The site considered here, on a two-component transcriptional regulator from Salinisphaera, poses a problem of mixed chemistry. Aliphatic side chains on its helices lie among arginines and acidic residues, so a binder must cover nonpolar surface while accommodating charges of both signs. All structures and binding outcomes described here were computational predictions, and none came from an assay.

Target sequence: MRVLIVEDDPTLAANLGEYLEEQGDEPDYASDGRIGLQLCATESYDALILDLRLPRLDGISLCRRLRQEQGVNTPILMLTARDTVEDRIEGFEAGTDDYLVKPFSLRELYLRLSAIVRRHQPVGAGPLTVGALSLDVDSHVVRYRDRPIELTPIGFAMLEMLMRASPGLVSRADFEAKIWNGEPPESDAALRGHVHRLRELLEAAAEQPVIHTVHGVGYRLLETT

Starting nanobody (VHH): QVQLVESGGGLVQPGGSLRLSCAASGFTISRTLMTWVRQAPGKGPEWIADIFLNDPFYRDDSTKGRFTISRDNAKNTLYLQMTSLKPEDTALYYCTADRLRRRRGGGGFDYRGPGTQVTVSS

The two are predicted to dock like this:
Amino acid sequence: MRVLIVEDDPTLAANLGEYLEEQGDEPDYASDGRIGLQLCATESYDALILDLRLPRLDGISLCRRLRQEQGVNTPILMLTARDTVEDRIEGFEAGTDDYLVKPFSLRELYLRLSAIVRRHQPVGAGPLTVGALSLDVDSHVVRYRDRPIELTPIGFAMLEMLMRASPGLVSRADFEAKIWNGEPPESDAALRGHVHRLRELLEAAAEQPVIHTVHGVGYRLLETT
Amino acid sequence: QVQLVESGGGLVQPGGSLRLSCAASGFTISRTLMTWVRQAPGKGPEWIADIFLNDPFYRDDSTKGRFTISRDNAKNTLYLQMTSLKPEDTALYYCTADRLRRRRGGGGFDYRGPGTQVTVSS
Repeated sequence: MRVLIVEDDPTLAANLGEYLEEQGDEPDYASDGRIGLQLCATESYDALILDLRLPRLDGISLCRRLRQEQGVNTPILMLTARDTVEDRIEGFEAGTDDYLVKPFSLRELYLRLSAIVRRHQPVGAGPLTVGALSLDVDSHVVRYRDRPIELTPIGFAMLEMLMRASPGLVSRADFEAKIWNGEPPESDAALRGHVHRLRELLEAAAEQPVIHTVHGVGYRLLETT
Repeated sequence: QVQLVESGGGLVQPGGSLRLSCAASGFTISRTLMTWVRQAPGKGPEWIADIFLNDPFYRDDSTKGRFTISRDNAKNTLYLQMTSLKPEDTALYYCTADRLRRRRGGGGFDYRGPGTQVTVSS
């Protein structure tokens, strides 16, 4: 994955970048927040690692501008020396996806980075997972643990949408737009039928409910225990 | 070839005004992070303001409200309008351009100009 490191400490930036390269990832570097802002406006990244303290534009302000001014929704891991409730609230309000307090291990950083990227993963980025459920977008293979689940093309598309949004909702309108290319049936009976079939197949494999209806709003997929 | 050439410096009395120019060639400034930096004798470099697209950004404390960064994309020129000048504003003023960010090991400008001297004295 392509990762931008926004960090003014050259030793820390090098350590982060070398670790990412060892994982097969592609690091880019910005030594301050204004350079970081420019790179995000001109390049495409799968994830951002931002130090909270940066020259010129700090990490919180950078995150806020990316979210509010540039509409960038790229996953963000914030690095901080501070772990107060106020700092966490400010960061999440600015739009960070996770925090990591210094000092940290590079392994912990990578696990957290991978988790936020997985929650934002676009189509074609490898297998999706939610608990024991996995979906490979390229091969169209769906499994619950080791049990393959055979889905229709519509069932597969619906499951992908649910897994990408989990634990969040997928609205009825979102499903209708994806499934019928913006030309849905006049009633919602067809959608309910497809959801019913998908639910039955998943519950048979998991032996417990997996898809939950929020009446009048939509559906969501929750991780099973 | 990339060049940045500053002009508009000189000797000015306290309370006076100057407009610095930074003429760029070899690239277009419209999509480049452009910065004004100053360096007083015996001191480290101090950034003053930058501009990216139509978004100016200022250092909060030493020049607040007295200096204005702008650009003219048709002339490919960056400006610093300086007002209410003080003796402590005496420095070499130069512009920088940041065009590429693949550098490991710290910050830096891709390019800087030779600078223009501003001296505020009676």

Numbering is sequential along each chain and follows no antibody scheme. In the starting model, the binder's CDR2 faced the target's arginines: Asp50 formed salt bridges with target Arg34 and Arg56, and Asp55 with target Arg34 and Arg65. Binder Phe52 and Phe57 supplied packing, while Arg104 in CDR3 paired with target Glu18 and Glu21.

## Trial 1: positions 50, 57 and 105

Combining p.Asp50Tyr and p.Phe57Ser in CDR2 with p.Gly105Asn in CDR3 gave a large predicted loss against the starting design. No reliable pose emerged. The edits removed a carboxylate that paired with two arginines and a ring that lay against target Arg34, Arg56 and Leu57, while Gly105 had held no steady contact. Either removal could plausibly have been costly.

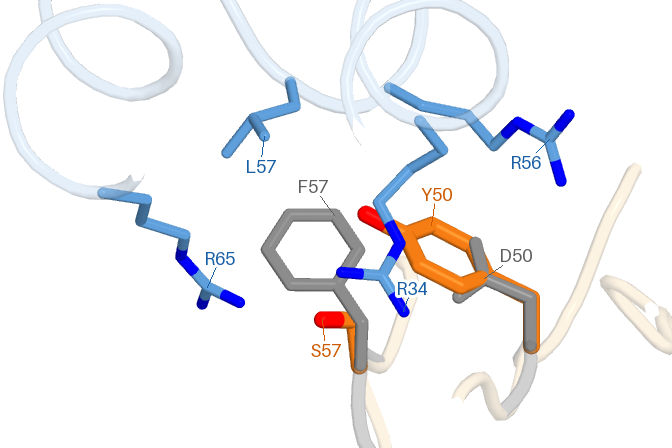
Edits p.Asp50Tyr and p.Phe57Ser are overlaid on the earlier pose, with old side chains gray, new ones orange, and target Arg34, Arg56, Leu57 and Arg65 blue. These views use one predicted model apiece and draw its polar contacts as dashes; some don't hold up in repeat predictions, and the text doesn't count them.

## Trial 2: positions 55, 99 and 102

The set of p.Asp55Gln in CDR2 and p.Arg99Ile and p.Arg102Asn in CDR3 was predicted to be strongly deleterious. The binder could not be placed with confidence. Its two replaced arginines had only grazed the target, so suspicion fell on position 55, where neutral glutamine could not reproduce the salt bridges to target Arg34 and Arg65.

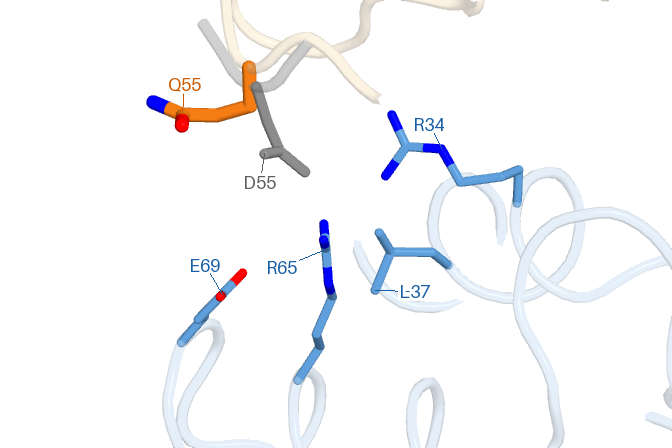
Edit p.Asp55Gln is overlaid on the earlier pose beside target Arg34, Leu37, Arg65 and Glu69.

## Trial 3: positions 55 and 105

The predicted effect of p.Asp55Ser with p.Gly105Leu was strongly negative. Serine removed the charge facing target Arg34 and Arg65, and leucine added bulk at a flexible CDR3 position with no settled partner. Without a dependable pose, neither new side chain's role could be read.

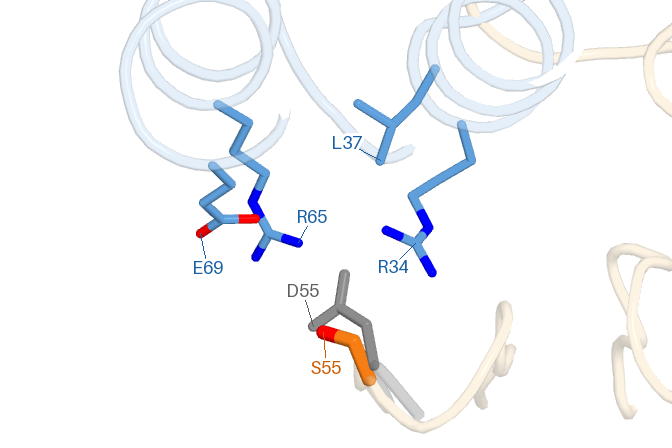
Edit p.Asp55Ser appears on the earlier pose near target Arg34, Arg65 and Glu69.

## Trial 4: positions 55 and 98

Pairing p.Asp55Ser with the CDR3 edit p.Asp98Leu produced a predicted loss. The binder shifted, and Ser55 rested against target Glu69 without the former salt bridges. Leu98 retained aspartate's contact with target Ile35, adding packing against Arg34 and a backbone hydrogen bond to Gln38. Although other contacts also formed, binder Thr35 and Trp47 both let go of target Arg56, and the exchange was apparently unfavorable.

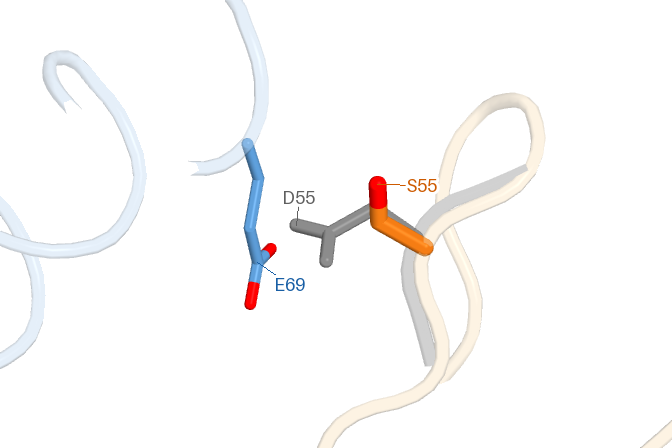
Edit p.Asp55Ser is shown beside target Glu69, with the old binder superimposed on the new pose.

## Trial 5: positions 57 and 98

A large predicted loss followed p.Phe57Ile with p.Asp98Leu. Isoleucine offered less surface than the ring that had covered target Arg34, Arg56 and Leu57. Leucine was chemically a reasonable neighbor for target Ile35, but the pair yielded no trustworthy pose in which to check that fit.

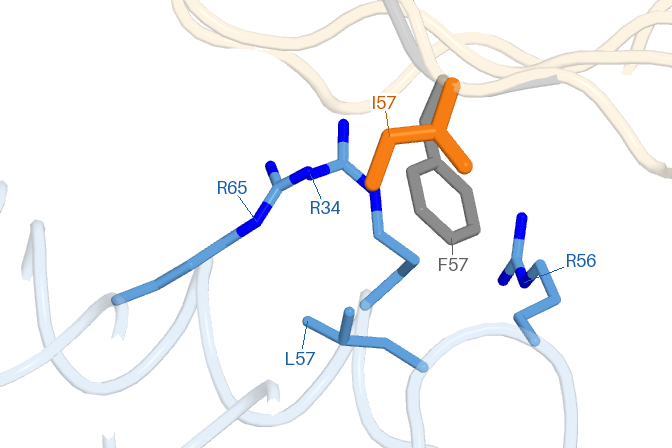
Edit p.Phe57Ile is laid onto the earlier pose among target Arg34, Arg56, Leu57 and Arg65.

## Trial 6: positions 55 and 57

Together, p.Asp55Ser and p.Phe57Ile were predicted to be highly deleterious. Both original CDR2 residues had engaged target Arg34, one through charge and a backbone hydrogen bond, the other through packing. Altering both may have left too little to hold the binder, whose placement became uncertain.

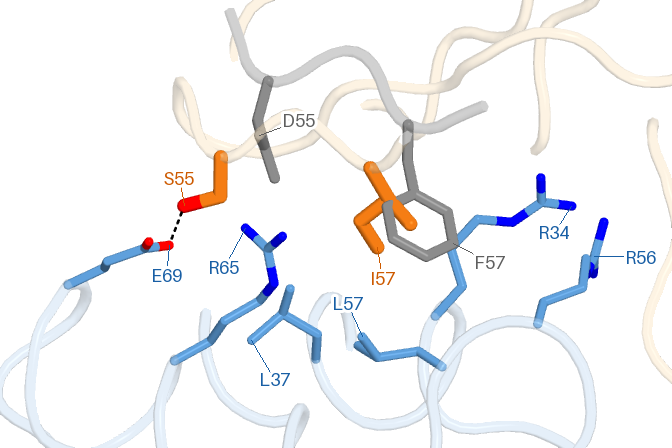
Edits p.Phe57Ile and p.Asp55Ser are drawn with target Arg34, Arg56, Leu57, Arg65 and Glu69.

## Trial 7: positions 50, 51 and 57

The CDR2 edits p.Asp50Gly, p.Ile51Leu and p.Phe57Asn had a strongly negative predicted effect, leaving the starting sequence as the best design so far. No credible complex was obtained. Ile51 had scarcely reached target Arg34, so removal of Asp50's salt bridges and Phe57's aromatic surface seemed the likelier explanation.

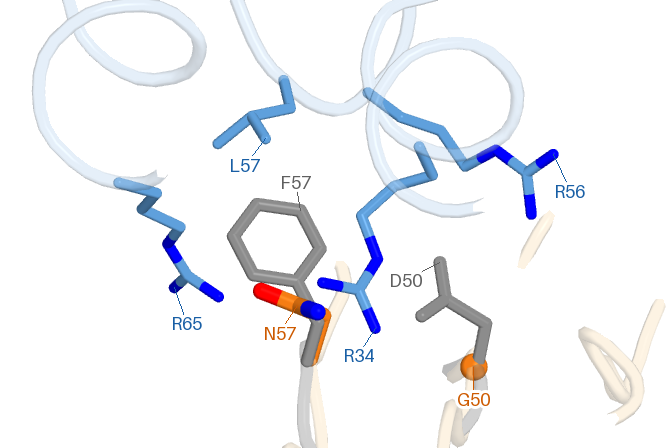
Edits p.Phe57Asn and p.Asp50Gly are superimposed on the earlier pose near target Arg34, Arg56, Leu57 and Arg65.

## Trial 8: positions 57, 98 and 105

Combining p.Phe57Ile, p.Asp98Leu and p.Gly105Leu gave a large predicted gain, and all three edits were carried forward. In a shifted pose, Leu105 lay against target Ala13, Ala14 and Tyr29, a largely nonpolar patch that glycine had not engaged. Leu98 packed against target Ile35 and Gln38, with a backbone hydrogen bond to the latter. Ile57 kept target Leu57 but exchanged Arg34 and Arg56 for Arg65. Elsewhere, binder Asp50 lost its salt bridge to target Arg34, and binder Asp55 moved against target Glu69.

Only p.Gly105Leu separated this variant from trial 5, so it made the difference in that background, probably by anchoring CDR3. It had not sufficed alongside p.Asp55Ser in trial 3, which suggested that its value depended on the accompanying edits.

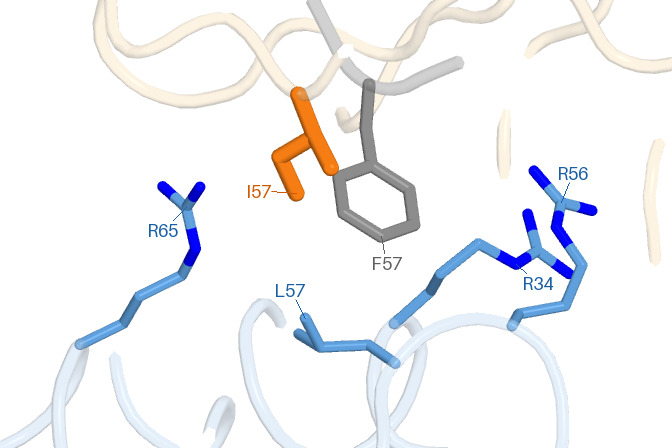
Edit p.Phe57Ile is shown among target Arg34, Arg56, Leu57 and Arg65.

## Trial 9: positions 50, 53 and 100

Against the new best design so far, p.Asp50Tyr, p.Leu53Met and p.Leu100Val were predicted to be strongly deleterious. In CDR2, Tyr50 traded the salt bridge with target Arg56 for packing against Arg34, and Met53 lost leucine's contact with target Gln70. Framework Trp47 also left target Arg56. In CDR3, Val100 retained target Gln38 and Leu39 and added Ile35, making the CDR2 edits the more probable cause.

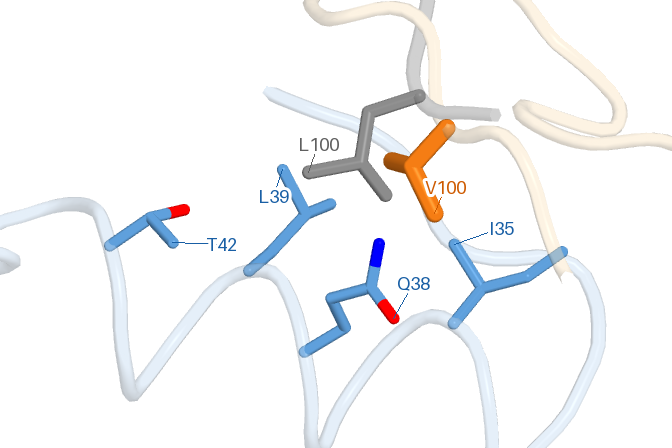
Edit p.Leu100Val appears with target Ile35, Gln38, Leu39 and Thr42.

## Trial 10: positions 50, 105 and 106

Introducing p.Asp50Pro, p.Leu105Val and p.Gly106Phe brought a large predicted loss. The pose was unresolved, and each edit offered a possible reason. Proline could not form a salt bridge with target Arg56, and valine had less reach toward target Ala13, Ala14 and Tyr29. Phenylalanine may have obstructed the close approach that let the backbone of binder Gly106 hydrogen-bond to target Ser31.

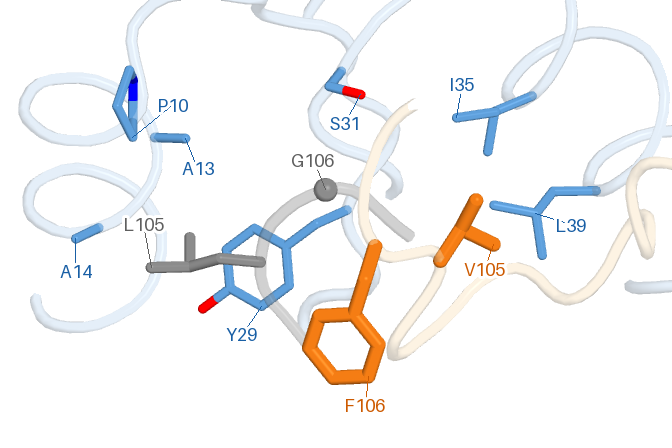
Edits p.Gly106Phe and p.Leu105Val are overlaid on the earlier pose near target Ala13, Ala14, Tyr29 and Ser31.

## Trial 11: positions 52, 55 and 102

For p.Phe52His, p.Asp55Asn and p.Arg102Tyr, the predicted effect was strongly negative. No convincing pose remained. Phe52 had covered target Leu37, Gln38 and Ala41, and Arg102 had formed salt bridges with target Asp28 and Glu43. A more polar ring and a missing positive charge probably outweighed any relief from neutralizing Asp55 beside target Glu69.

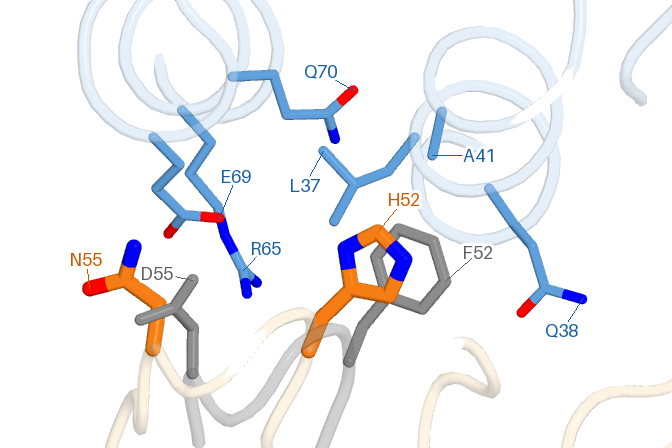
Edits p.Phe52His and p.Asp55Asn are drawn with target Leu37, Gln38, Ala41, Arg65 and Glu69.

## Trial 12: positions 52 and 98

The pair p.Phe52Gln and p.Leu98Ile led to a large predicted loss. Gln52 replaced aromatic packing with hydrogen bonds to target Gln70 and the backbone of target Leu37. Ile98 still met target Ile35 and Gln38 and added Arg34, but lacked leucine's backbone hydrogen bond. Binder Asp50 switched from target Arg56 to Arg65, and binder Trp47 lost its contact with Arg56. The new polar contacts apparently did not compensate for these disruptions.

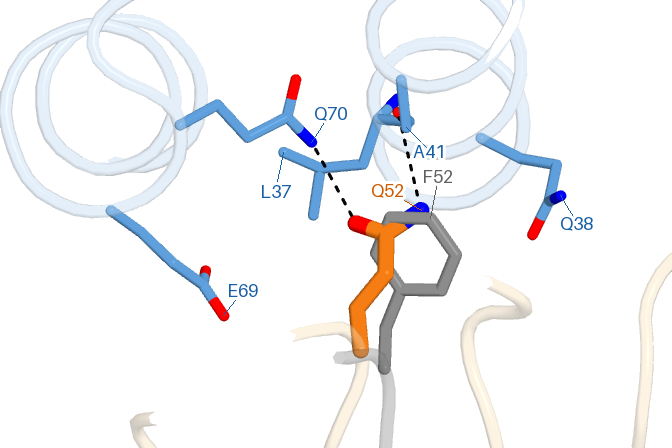
Edit p.Phe52Gln is shown near target Leu37, Gln38, Ala41 and Gln70.

## Trial 13: positions 56 and 102

Edits p.Pro56Tyr and p.Arg102Asn were predicted to be highly deleterious. Neither new residue held a steady contact. Arg102 had paired with target Asp28 and Glu43 despite the nearby positive charge of target Arg2, and its binder neighbor Arg103 now lost a backbone hydrogen bond to Asp28 as well. Release of this acidic patch was a likely cause, although Pro56, which only brushed target Arg65, may have helped shape CDR2.

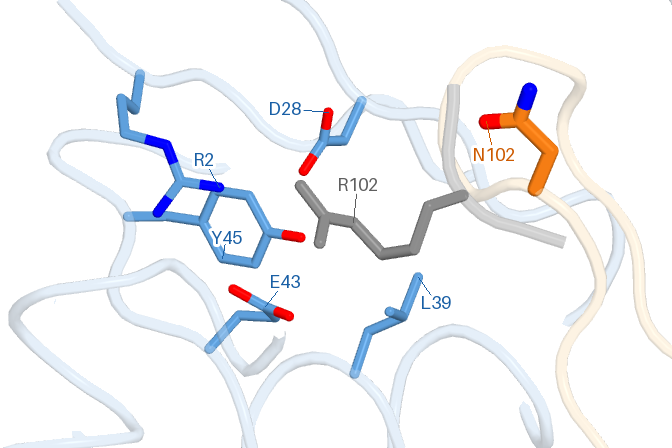
Edit p.Arg102Asn appears beside target Arg2, Asp28 and Glu43.

## Trial 14: positions 31 and 108

With p.Arg31Tyr in CDR1 and p.Gly108Asn in CDR3, the predicted effect was strongly negative. The model did not settle on a reliable arrangement. Arg31 had donated a hydrogen bond to the backbone of target Ala41, which the more rigid tyrosine might not reproduce. Gly108 had hardly contacted target Ile35, but its flexibility could have mattered to the loop.

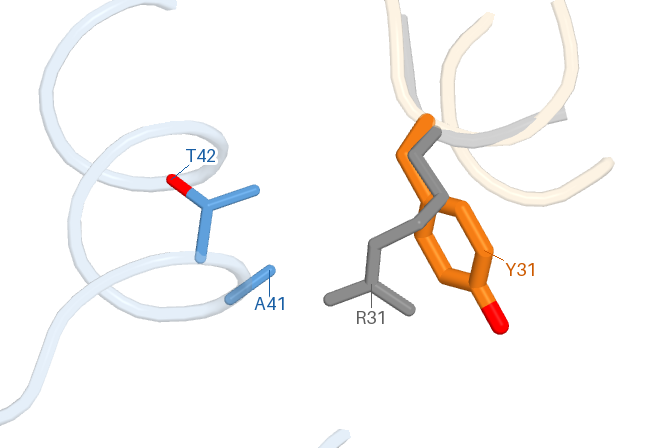
Edit p.Arg31Tyr is drawn next to target Ala41 and Thr42.

## Trial 15: positions 32, 57 and 106

A large predicted loss accompanied p.Thr32Ser, p.Ile57Lys and p.Gly106Ser. The binder's position was left in doubt. Lysine put a positive charge where isoleucine had packed against target Leu57 and Arg65, inviting repulsion, while serine may have disturbed Gly106's backbone bonds to target Ser31. The CDR1 edit was conservative and affected a residue only marginally touching target Gln38.

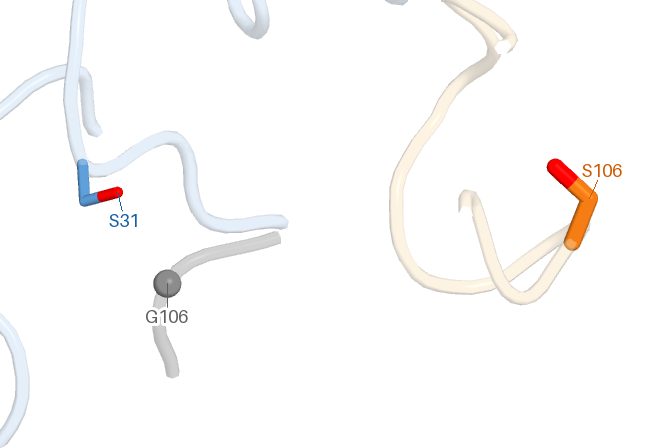
Edit p.Gly106Ser is laid onto the earlier pose beside target Ser31.

## Trial 16: positions 29 and 55

Together, p.Ile29Phe and p.Asp55Ser were predicted to be beneficial, and both entered the best design so far. Asp55 had sat close to the like charge of target Glu69, whereas Ser55 hydrogen-bonded to both Glu69 and Arg65 of the target. Position 29 in CDR1 had no steady contact before or after, so serine was the likelier contributor, though it was not tested alone.

The same serine edit had accompanied predicted losses in trials 3, 4 and 6. There it replaced an aspartate paired with arginines, whereas here it probably relieved a repulsion.

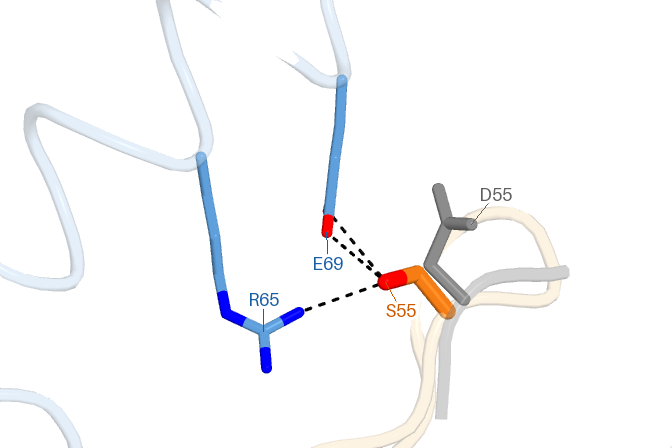
Edit p.Asp55Ser is shown with target Arg65 and Glu69.

## Trial 17: positions 108 and 110

The CDR3 edits p.Gly108Arg and p.Asp110Asn gave a large predicted loss. Where glycine had made almost no contact, Arg108 formed a salt bridge with target Asp28, hydrogen-bonded to the backbone of Tyr29 and packed against Leu39. However, binder Arg102 and Arg103 lost their bonds to Asp28, suggesting competition for one partner. Asn110 also gave up aspartate's salt bridge with target Arg34.

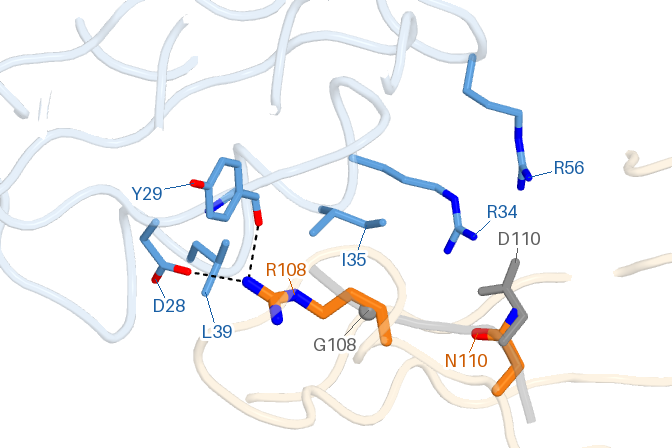
Edits p.Gly108Arg and p.Asp110Asn appear among target Asp28, Tyr29, Arg34 and Leu39.

## What the predictions favor

The best design overall came from trial 16 and represented a large predicted gain over the start, with a confidently modelled interface. It carried p.Ile29Phe, p.Asp55Ser, p.Phe57Ile, p.Asp98Leu and p.Gly105Leu.

Final sequence: QVQLVESGGGLVQPGGSLRLSCAASGFTFSRTLMTWVRQAPGKGPEWIADIFLNSPIYRDDSTKGRFTISRDNAKNTLYLQMTSLKPEDTALYYCTALRLRRRRLGGGFDYRGPGTQVTVSS

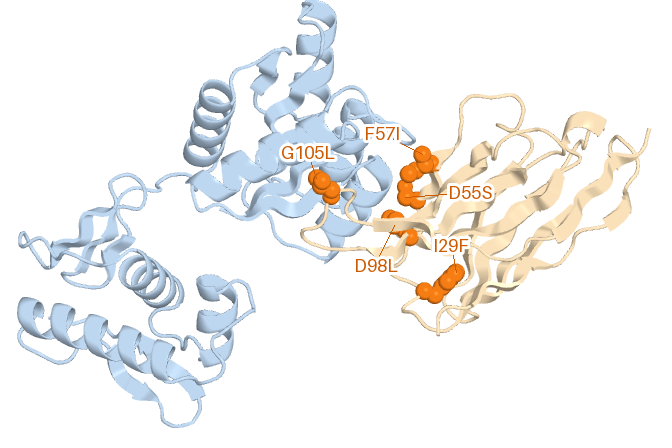
The whole final complex is shown with the target pale blue, the binder pale orange and side chains differing from the start as orange spheres.

The predictions favored nonpolar packing spread across CDR2 and CDR3. The clearest case was binder Leu105 on target Ala13, Ala14 and Tyr29, in company with binder Ile57 and Leu98. Binder Phe52, Leu98 and Leu100 covered the target helix from Ile35 to Ala41, while Ile57 met target Leu57 and Arg65.

Around that packing, they favored matched polar partners: binder Asp50 with target Arg56, binder Asp110 with target Arg34, and binder Arg102 with target Asp28 and Glu43. A small neutral hydroxyl at binder position 55 suited the opposite charges of target Arg65 and Glu69. Binder Arg31 and Gly106 added hydrogen bonds to target Ala41 and Ser31, respectively.

Because edits came in groups, the individual cautions remained inferences. The predictions argued against removing those salt bridges, making binder positions 52 or 57 polar, enlarging the glycines at 106 and 108, or adding a charge whose partner was already occupied. They also favored rechecking each charge after a shift in pose, since a well-paired residue could end up beside a like charge.